Q: What is the target, and where does the binder sit on it?
Target sequence: MRQNTYGSKTEPPTKGMKMAKKSNHHLQYAEFAFAASANPQELETLCRLTTRIDVKKGSILMHQGAFGNEVLLLVHGQLVIEKDGKLIASIAPGAVVGERAVILNEPRDATVRAAFDATILAMSRSEFNTLLAECPSIARNILEEALTRA
Starting binder, an 84-residue minibinder: DEEELSEEEFEEFVEEFKELLRRMPPEDLPPFIPYVMELLKFRRGLDGLDPEDREEFEREIRRFVRRFWRELGRSYRRRLRRRA

Predicted structure:
Amino acid sequence: MRQNTYGSKTEPPTKGMKMAKKSNHHLQYAEFAFAASANPQELETLCRLTTRIDVKKGSILMHQGAFGNEVLLLVHGQLVIEKDGKLIASIAPGAVVGERAVILNEPRDATVRAAFDATILAMSRSEFNTLLAECPSIARNILEEALTRA
Amino acid sequence: DEEELSEEEFEEFVEEFKELLRRMPPEDLPPFIPYVMELLKFRRGLDGLDPEDREEFEREIRRFVRRFWRELGRSYRRRLRRRA
């Protein structure tokens, strides 16, 4: 249930939007913390490795205790982190979510929910590993955040 | 074998490690990415560690820290050669 579609339903195709993404859409991500110091090639790679998804307020993106292979970057809206039924944090655009469980190969330690309509960039474990290998500045930003929250 | 690693010393190393990454030019980062991944695993492994396993676990961390310092020394020498 933790794929990049909410409620595990059929993902609507964004084929036309992905074709448009081949232009200069990658530059829009330069302002976010996860992309700090990234050069244009890293930003283009980020766009190639991720899927942009709009989600509705209330959607659950990750369930506490479940296994999942996705890492998410928040680019619009707000997410909340819930653990044992309690709200423990909120997540603003520019943040990465779900990276520690993927890095450590552990179940999700919290539920992640959209507090408002939101837009995320989703990537699988293999896409995340490729991002870390090909995008040093983005890799540093994501991994430093993981060390800080650990 | 000169490195002693209590939990407090390990966390001091983690903070030093983060600062080094922060200051490192992007072109020097790739050899260190695996070290970050391994460091996260070591920190996770300390939670709930049985006392019987602690000595061996700490030896593994010490070997990791020595490998890290060697890689950092190689990186520094590469920069010096560039200047010369």
């Amino acid at each position: 249930m933790r794929q990049n579609t909410y409620g595990s339903k059929t993902e609507p195709p964004t084929k036309g939007m992905k074709m448009a993404k081949k232009s200069n859409h990658h530059l829009q991500y330069a302002e976010f913390a996860f992309a700090a110091s990234a050069n244009p090639q890293e930003l283009e790679t980020l766009c190639r490795l991720t899927t942009r998804i709009d989600v509705k307020k209330g959607s659950i993106l990750m369930h506490q205790g479940a296994f999942g292979n996705e890492v998410l970057l928040l680019v619009h809206g707000q997410l909340v982190i819930e653990k044992d039924g309690k709200l423990i944090a909120s997540i603003a655009p520019g943040a990465v979510v779900g990276e520690r469980a993927v890095i450590l190969n552990e179940p999700r330690d919290a539920t992640v929910r959209a507090a408002f309509d939101a837009t995320i960039l989703a990537m699988s474990r293999s896409e995340f590993n490729t991002l870390l290998a090909e995008c040093p500045s983005i890799a540093r930003n994501i991994l430093e955040e993981a060390l800080t929250r650990a | 074998d000169e490195e002693e690693l209590s939990e407090e010393e390990f966390e001091e190393f983690v903070e030093e490690f983060k600062e080094l990454l922060r200051r490192m030019p992007p072109e020097d980062l790739p050899p260190f990415i695996p070290y970050v991944m391994e460091l996260l695993k070591f920190r996770r492994g300390l939670d709930g560690l049985d006392p019987e396993d602690r000595e061996e676990f700490e030896r593994e961390i010490r070997r990791f820290v020595r490998r890290f310092w060697r890689e950092l020394g190689r990186s520094y020498r590469r920069r010096l050669r560039r200047r010369a």

A: The target is a bacterial protein containing a cyclic nucleotide-binding domain. The site centres on its C-terminal helix, including P136, R140, L143, E144 and L147, with I103, L104 and E106 alongside. The binder meets it with its first two helices. Every structure and outcome here is computed, and none is measured.

Q: Each variant is compared with its parent, the best design so far, and every substitution is in the binder. What does F17→Y + K18→E + L29→M do?

A: It scores far below the starting design, with no reliable pose. In the parent, F17 and K18 rest on the target's L147, K18 hydrogen-bonds to T148, and L29 lies against P136 and R140. Reversing a charge near the target's acidic E144 could be costly, but the substitutions cannot be separated.

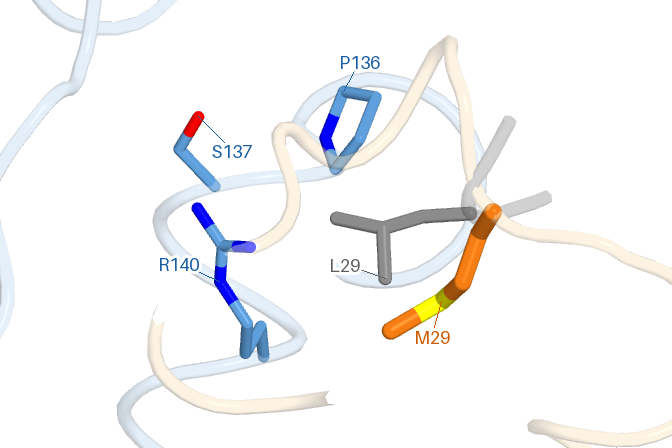
L29→M laid onto the parent's pose near P136, S137 and R140, with the old side chain gray, the new one orange and target residues blue. Here and below, any dashes link polar atoms that lie close in one sampled model; the text goes by what most predictions agree on, which may be fewer bonds.

Q: What about P26→D + L29→I?

A: This pair is predicted to boost binding and becomes the parent. P26, early in helix 2, only grazes the target. D26 forms a salt bridge with the target's R140, hydrogen-bonds to S137 and rests on P136, which plausibly outweighs lying near the like-charged E42. I29 keeps the leucine's contacts. The binder's L21 also settles against R140, L143 and E144, while its M37 leaves L132 and L143.

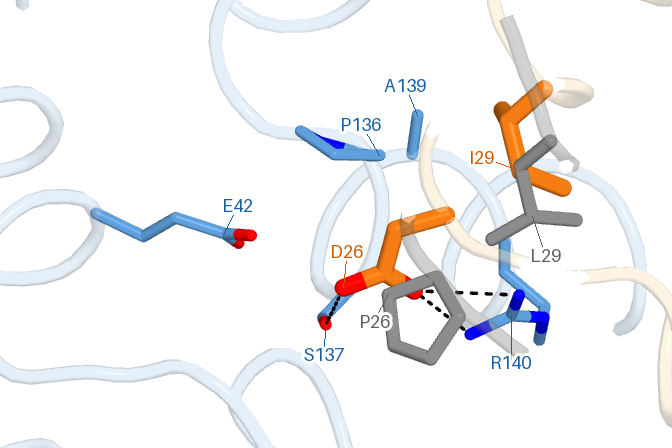
P26→D + L29→I beside the target's E42, P136, S137 and R140.

Q: And R23→T + I33→T + F57→L?

A: The variant is expected to be a stronger binder, so it is the new parent. In helix 2, I33 leans on the target's L132, whereas the smaller T33 meets L143. T23 newly brushes R140, and position 57 in helix 3 stays off the target. The binder's V14 takes over from F17 against L147, while L21 loses its packing on R140 and D26 its bond to S137. These mixed changes single out no cause.

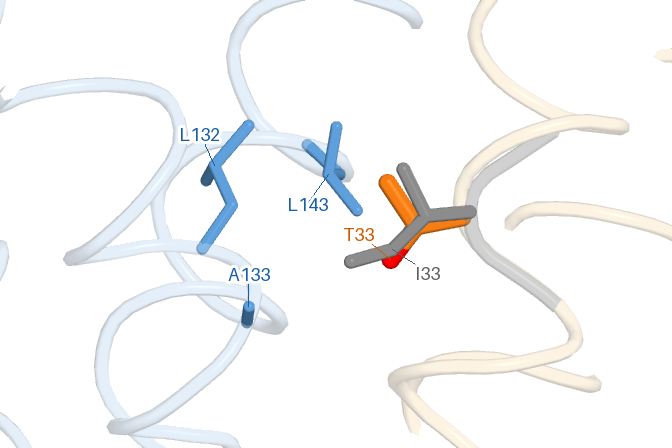
I33→T with the target's L132, A133 and L143.

Q: How does V14→I + I61→F fare?

A: It is expected to hurt. Valine and isoleucine at 14 both touch the target's L147, and position 61 in helix 3 makes no lasting contact either way. The contacts leave the drop unexplained.

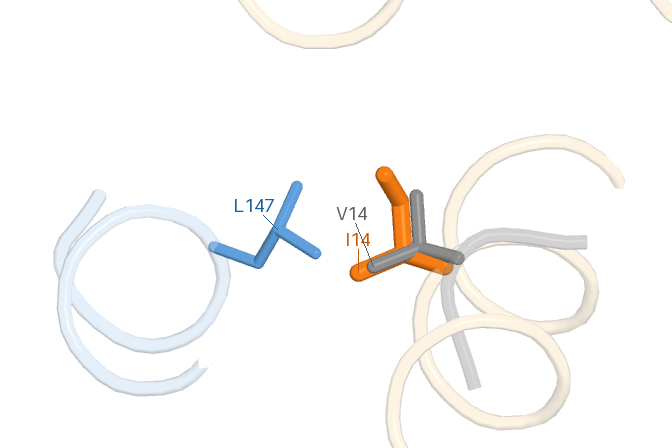
V14→I next to the target's L147.

Q: What happens with E3→R + V14→I?

A: That scores level with the parent, which stays. Position 3, in the opening loop, is off the interface, and I14 again meets the target's L147. Isoleucine thus seems tolerated, casting suspicion on I61→F in the previous variant, perhaps through crowding within the binder.

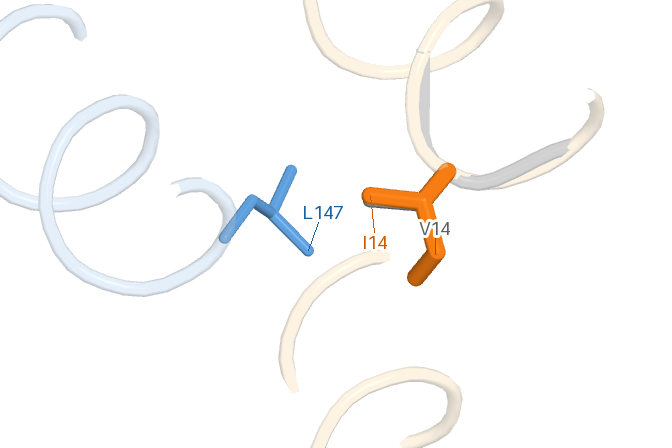
The target's L147 alongside V14→I.

Q: What about L21→G + I29→L?

A: Binding is predicted to diminish sharply, and no dependable pose emerges. L21 in helix 1 packs against the target's L143 and E144 and makes a backbone hydrogen bond with R140. Glycine removes that side chain and tends to loosen helices. It is the likelier cause, since the starting design docks with leucine at 29.

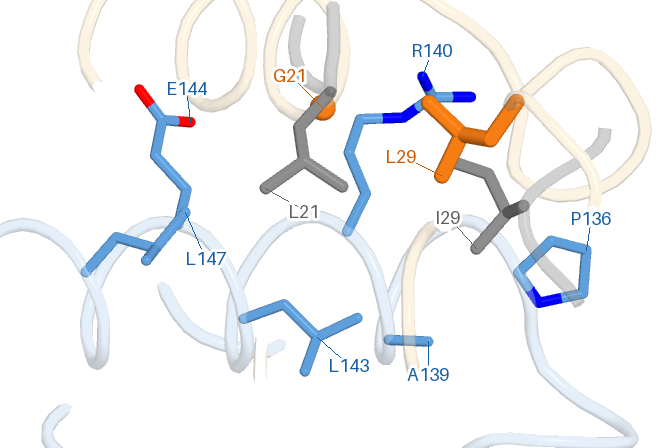
L21→G + I29→L laid onto the parent's pose near the target's P136, R140, L143 and E144.

Q: And F17→T + L40→E + R43→Y?

A: These are expected to hurt badly. L40 in helix 2 sits among the target's nonpolar I103, A146 and L147; the charged E40 keeps only A146. R43 hydrogen-bonds to the backbone of A146, L147 and R149, whereas Y43 merely rests on L147. T17 gains packing on L147, but the pose shifts and the binder's R44 loses its salt bridge to E106. Charge in a greasy patch and lost hydrogen bonds probably both contribute.

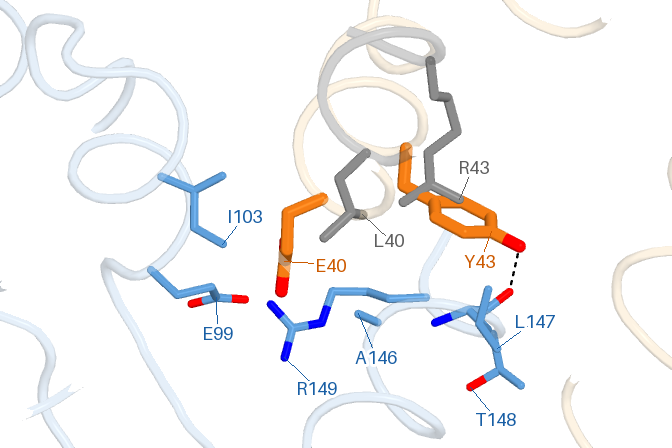
L40→E + R43→Y among the target's I103, A146, L147 and R149.

Q: What does E58→R + R67→D do?

A: It scores below the parent. Both positions lie in helix 3, without steady target contact before or after, and the binder's F17 even regains L147. The interface offers no explanation, though the charge reversals might disturb the binder's own fold.

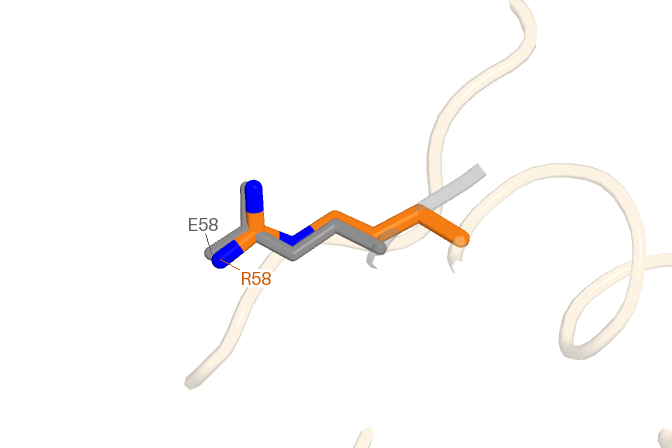
E58→R, with no target residue close enough to draw.

Q: How about R22→K + V36→A + G48→K?

A: Predicted binding is essentially unchanged, and the parent stays. K22 trades the arginine's salt bridge with the target's E144 for a backbone hydrogen bond. A36 keeps L143 but loses L147, and position 48 stays clear of the target. Meanwhile F17 regains L147 and D26 its bond to S137, possibly offsetting the losses.

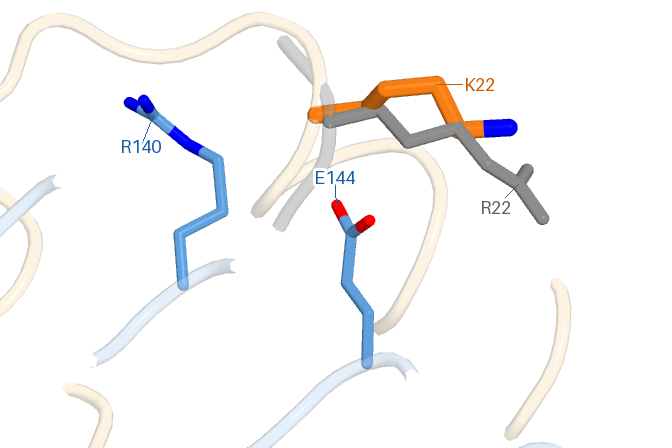
R22→K near the target's R140 and E144.

Q: And D26→E + I29→V + L40→I?

A: A weaker binder is expected. The longer E26 hydrogen-bonds to the target's S137 but loses the R140 salt bridge, while remaining near E42. V29 exchanges P136 for A139, and I40 exchanges L147 for L104. Despite new contacts from the binder's F17, R22 and P30, the result suggests that length and branching matter even when the chemistry is similar.

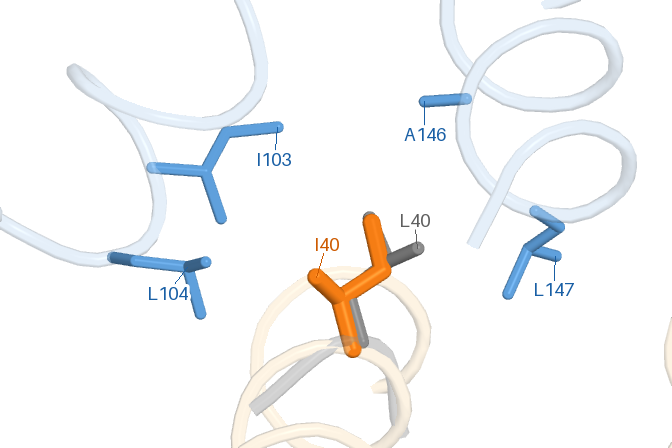
L40→I with the target's I103, L104, A146 and L147.

Q: What comes of M37→T + L39→M + R44→L?

A: The variant scores far below the parent and has no trustworthy pose. Along the parent's helix 2, M37 touches the target's I103, L39 touches L147, and R44 lies across L104 while pairing with E106. Leucine cannot make that salt bridge and threonine has less reach than methionine, so either could be responsible.

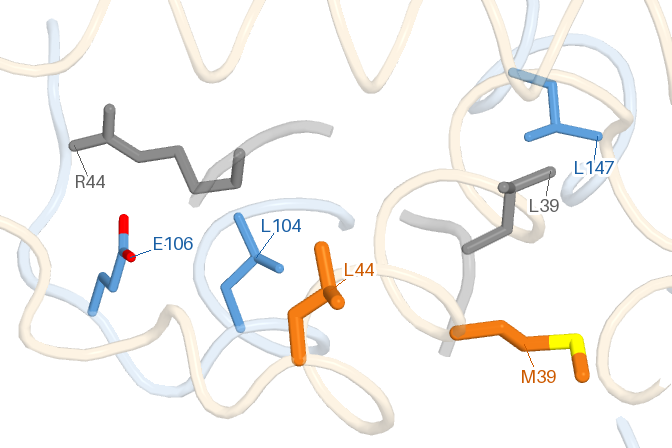
R44→L + L39→M laid onto the parent's pose near the target's L104, E106 and L147.

Q: What about M24→D + P30→R?

A: This is predicted to diminish binding greatly, leaving the docking uncertain. M24, in the loop after helix 1, makes a backbone hydrogen bond with the target's R140, and P30 only skims A133. The substitutions may reshape the turn into helix 2, though that remains an inference.

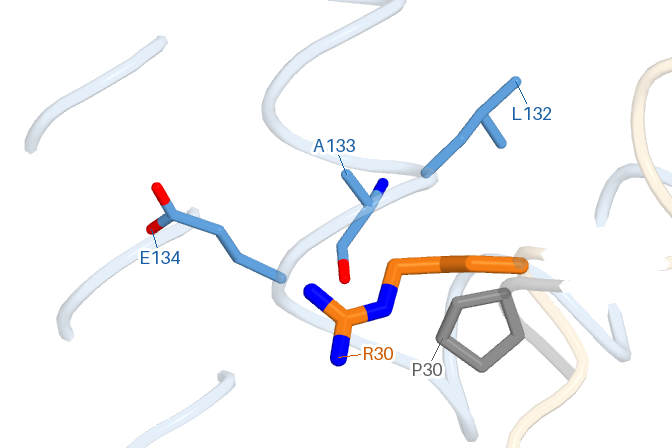
P30→R laid onto the parent's pose by the target's L132, A133 and E134.

Q: And T33→W + L40→V + R43→E?

A: A much weaker binder is expected, with no convincing pose. Tryptophan may be too bulky where T33 meets the target's L143, and valine shortens the side chain reaching I103, A146 and L147. Glutamate cannot donate the hydrogen bonds R43 makes to the target's backbone, and its charge is ill suited to a helix's C-terminal end.

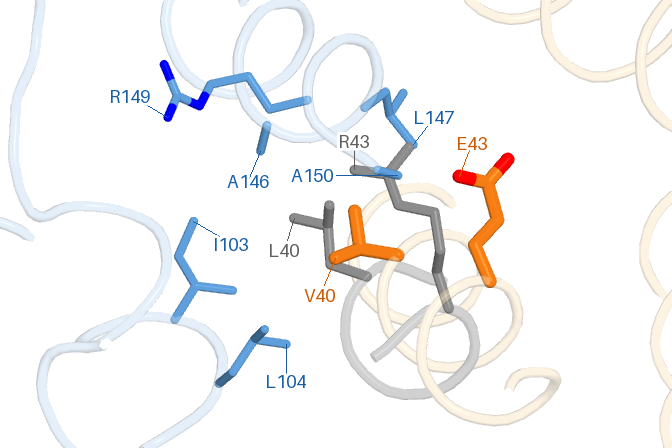
L40→V + R43→E near the target's I103, A146, L147 and R149.

Q: How does L21→Q + M37→I + R44→S do?

A: It is expected to hurt severely, and the binder finds no clear placement. Glutamine puts a polar group where L21 meets the target's L143, isoleucine changes the shape facing I103, and serine cannot form the salt bridge to E106. This echoes the earlier results at 21, 37 and 44 without isolating any of them.

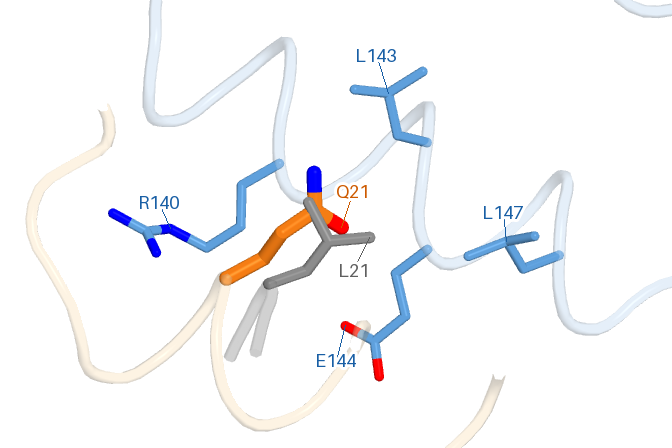
L21→Q laid onto the parent's pose near the target's R140, L143, E144 and L147.

Q: What about I29→T + K41→R?

A: The pair scores below the parent. The smaller, more polar T29 keeps the target's R140 but loses P136, and R41 only grazes L104, where K41 packs. The binder's T33 also leaves L143. New contacts from F17 to L147 and from L40 to R100 apparently do not compensate.

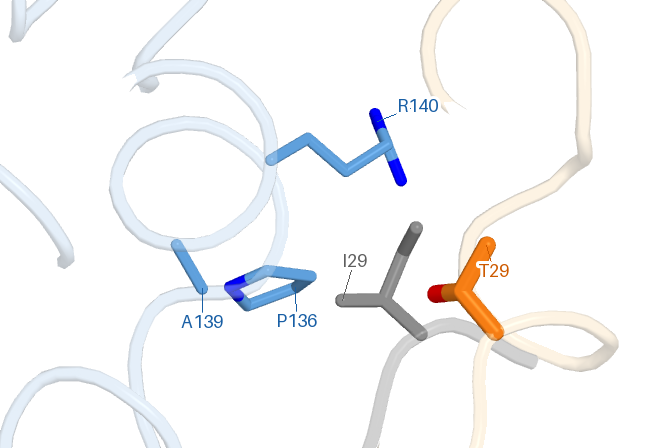
I29→T beside the target's P136, A139 and R140.

Q: And L39→A + K41→E?

A: Binding is predicted to diminish. A39 no longer reaches the target's L147 as L39 does, and E41 hardly meets L104. Helix 2 thus gives up nonpolar contact on both sides of L40, a plausible reason for the drop.

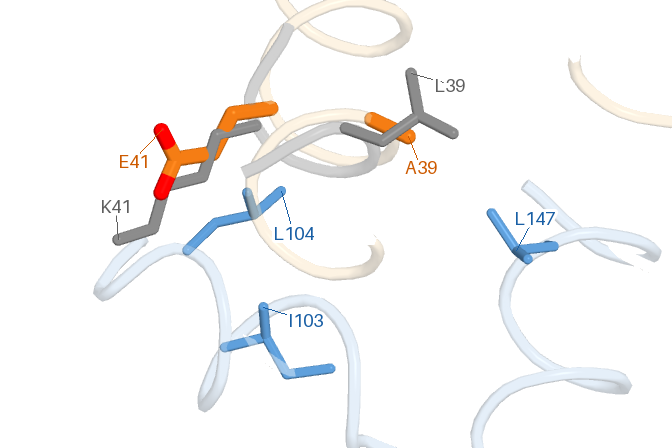
K41→E + L39→A with the target's I103, L104 and L147.

Q: What does I29→F + L39→F do?

A: It scores far below the parent. F29 leaves the target's P136 and spreads over A139, R140 and L143, while F39 stays on L147. In helix 1, V14 loses L147, K18 its bond to T148, and L21 its packing on L143. Although F17 and D26 regain contacts, the rings may be wedging that helix away.

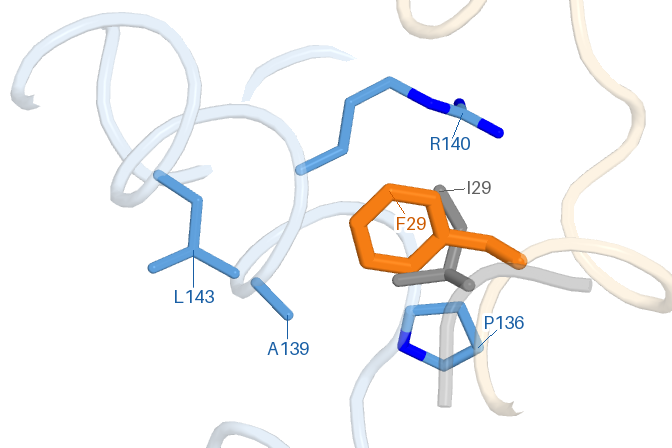
I29→F among the target's P136, A139, R140 and L143.

Q: And M24→W + M37→W?

A: These are expected to hurt greatly, with no credible pose. Rigid rings replace flexible methionines in the loop beside the target's R140 and on helix 2 against I103. Crowding is possible, but smaller residues at both positions also appear in poorly scoring variants, so size alone may not explain it.

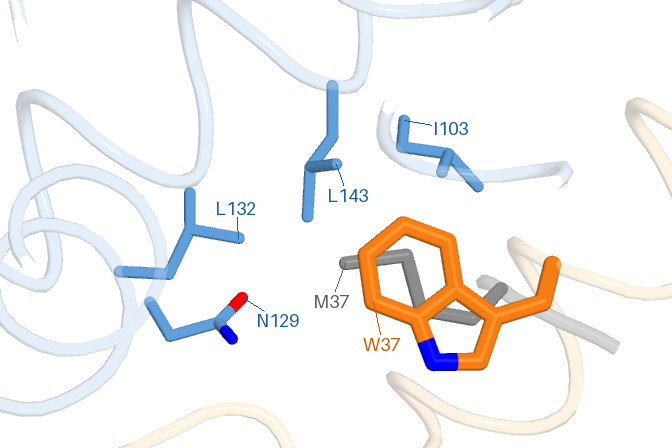
M37→W near the target's I103, N129, L132 and L143.

Q: Which design is best overall?

A: The one carrying P26→D + L29→I and R23→T + I33→T + F57→L. It scores far above the start, with a confidently predicted interface.
Its sequence: DEEELSEEEFEEFVEEFKELLRTMPDEDIPPFTPYVMELLKFRRGLDGLDPEDREELEREIRRFVRRFWRELGRSYRRRLRRRA

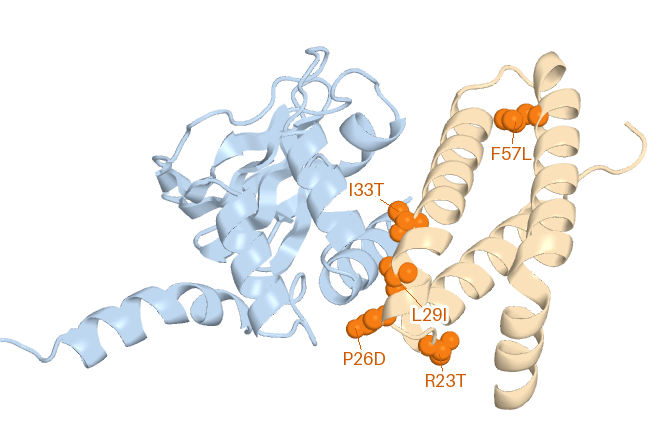
The whole final complex, with the target pale blue, the binder pale orange and side chains that differ from the start as orange spheres.

Q: So what does this target want from a binder?

A: The predictions favor medium-sized nonpolar side chains over the target's hydrophobic surface: binder L21 against L143, I29 against P136, M37 against I103, L39 against L147, and L40 among I103, A146 and L147. The compact T33 fits beside L143, and K41 rests on L104.

Around that core, they favor aspartate at binder position 26 to pair with R140, arginine at 44 to pair with E106, and arginine at 43 to hydrogen-bond to the backbone where the target's helix ends. They also favor keeping K18 beside T148 and M24 in the loop by R140. Positions 14, 22 and 36 appear to tolerate modest changes.

They disfavor large aromatic rings at 24, 29, 33, 37 and 39, small or polar replacements at 21 and 29, acids at 40 and 43, and loss of the positive charge at 44. Even helix 3, away from the target, cannot be changed freely. Because substitutions always come in groups here, each preference is an inference from combined effects.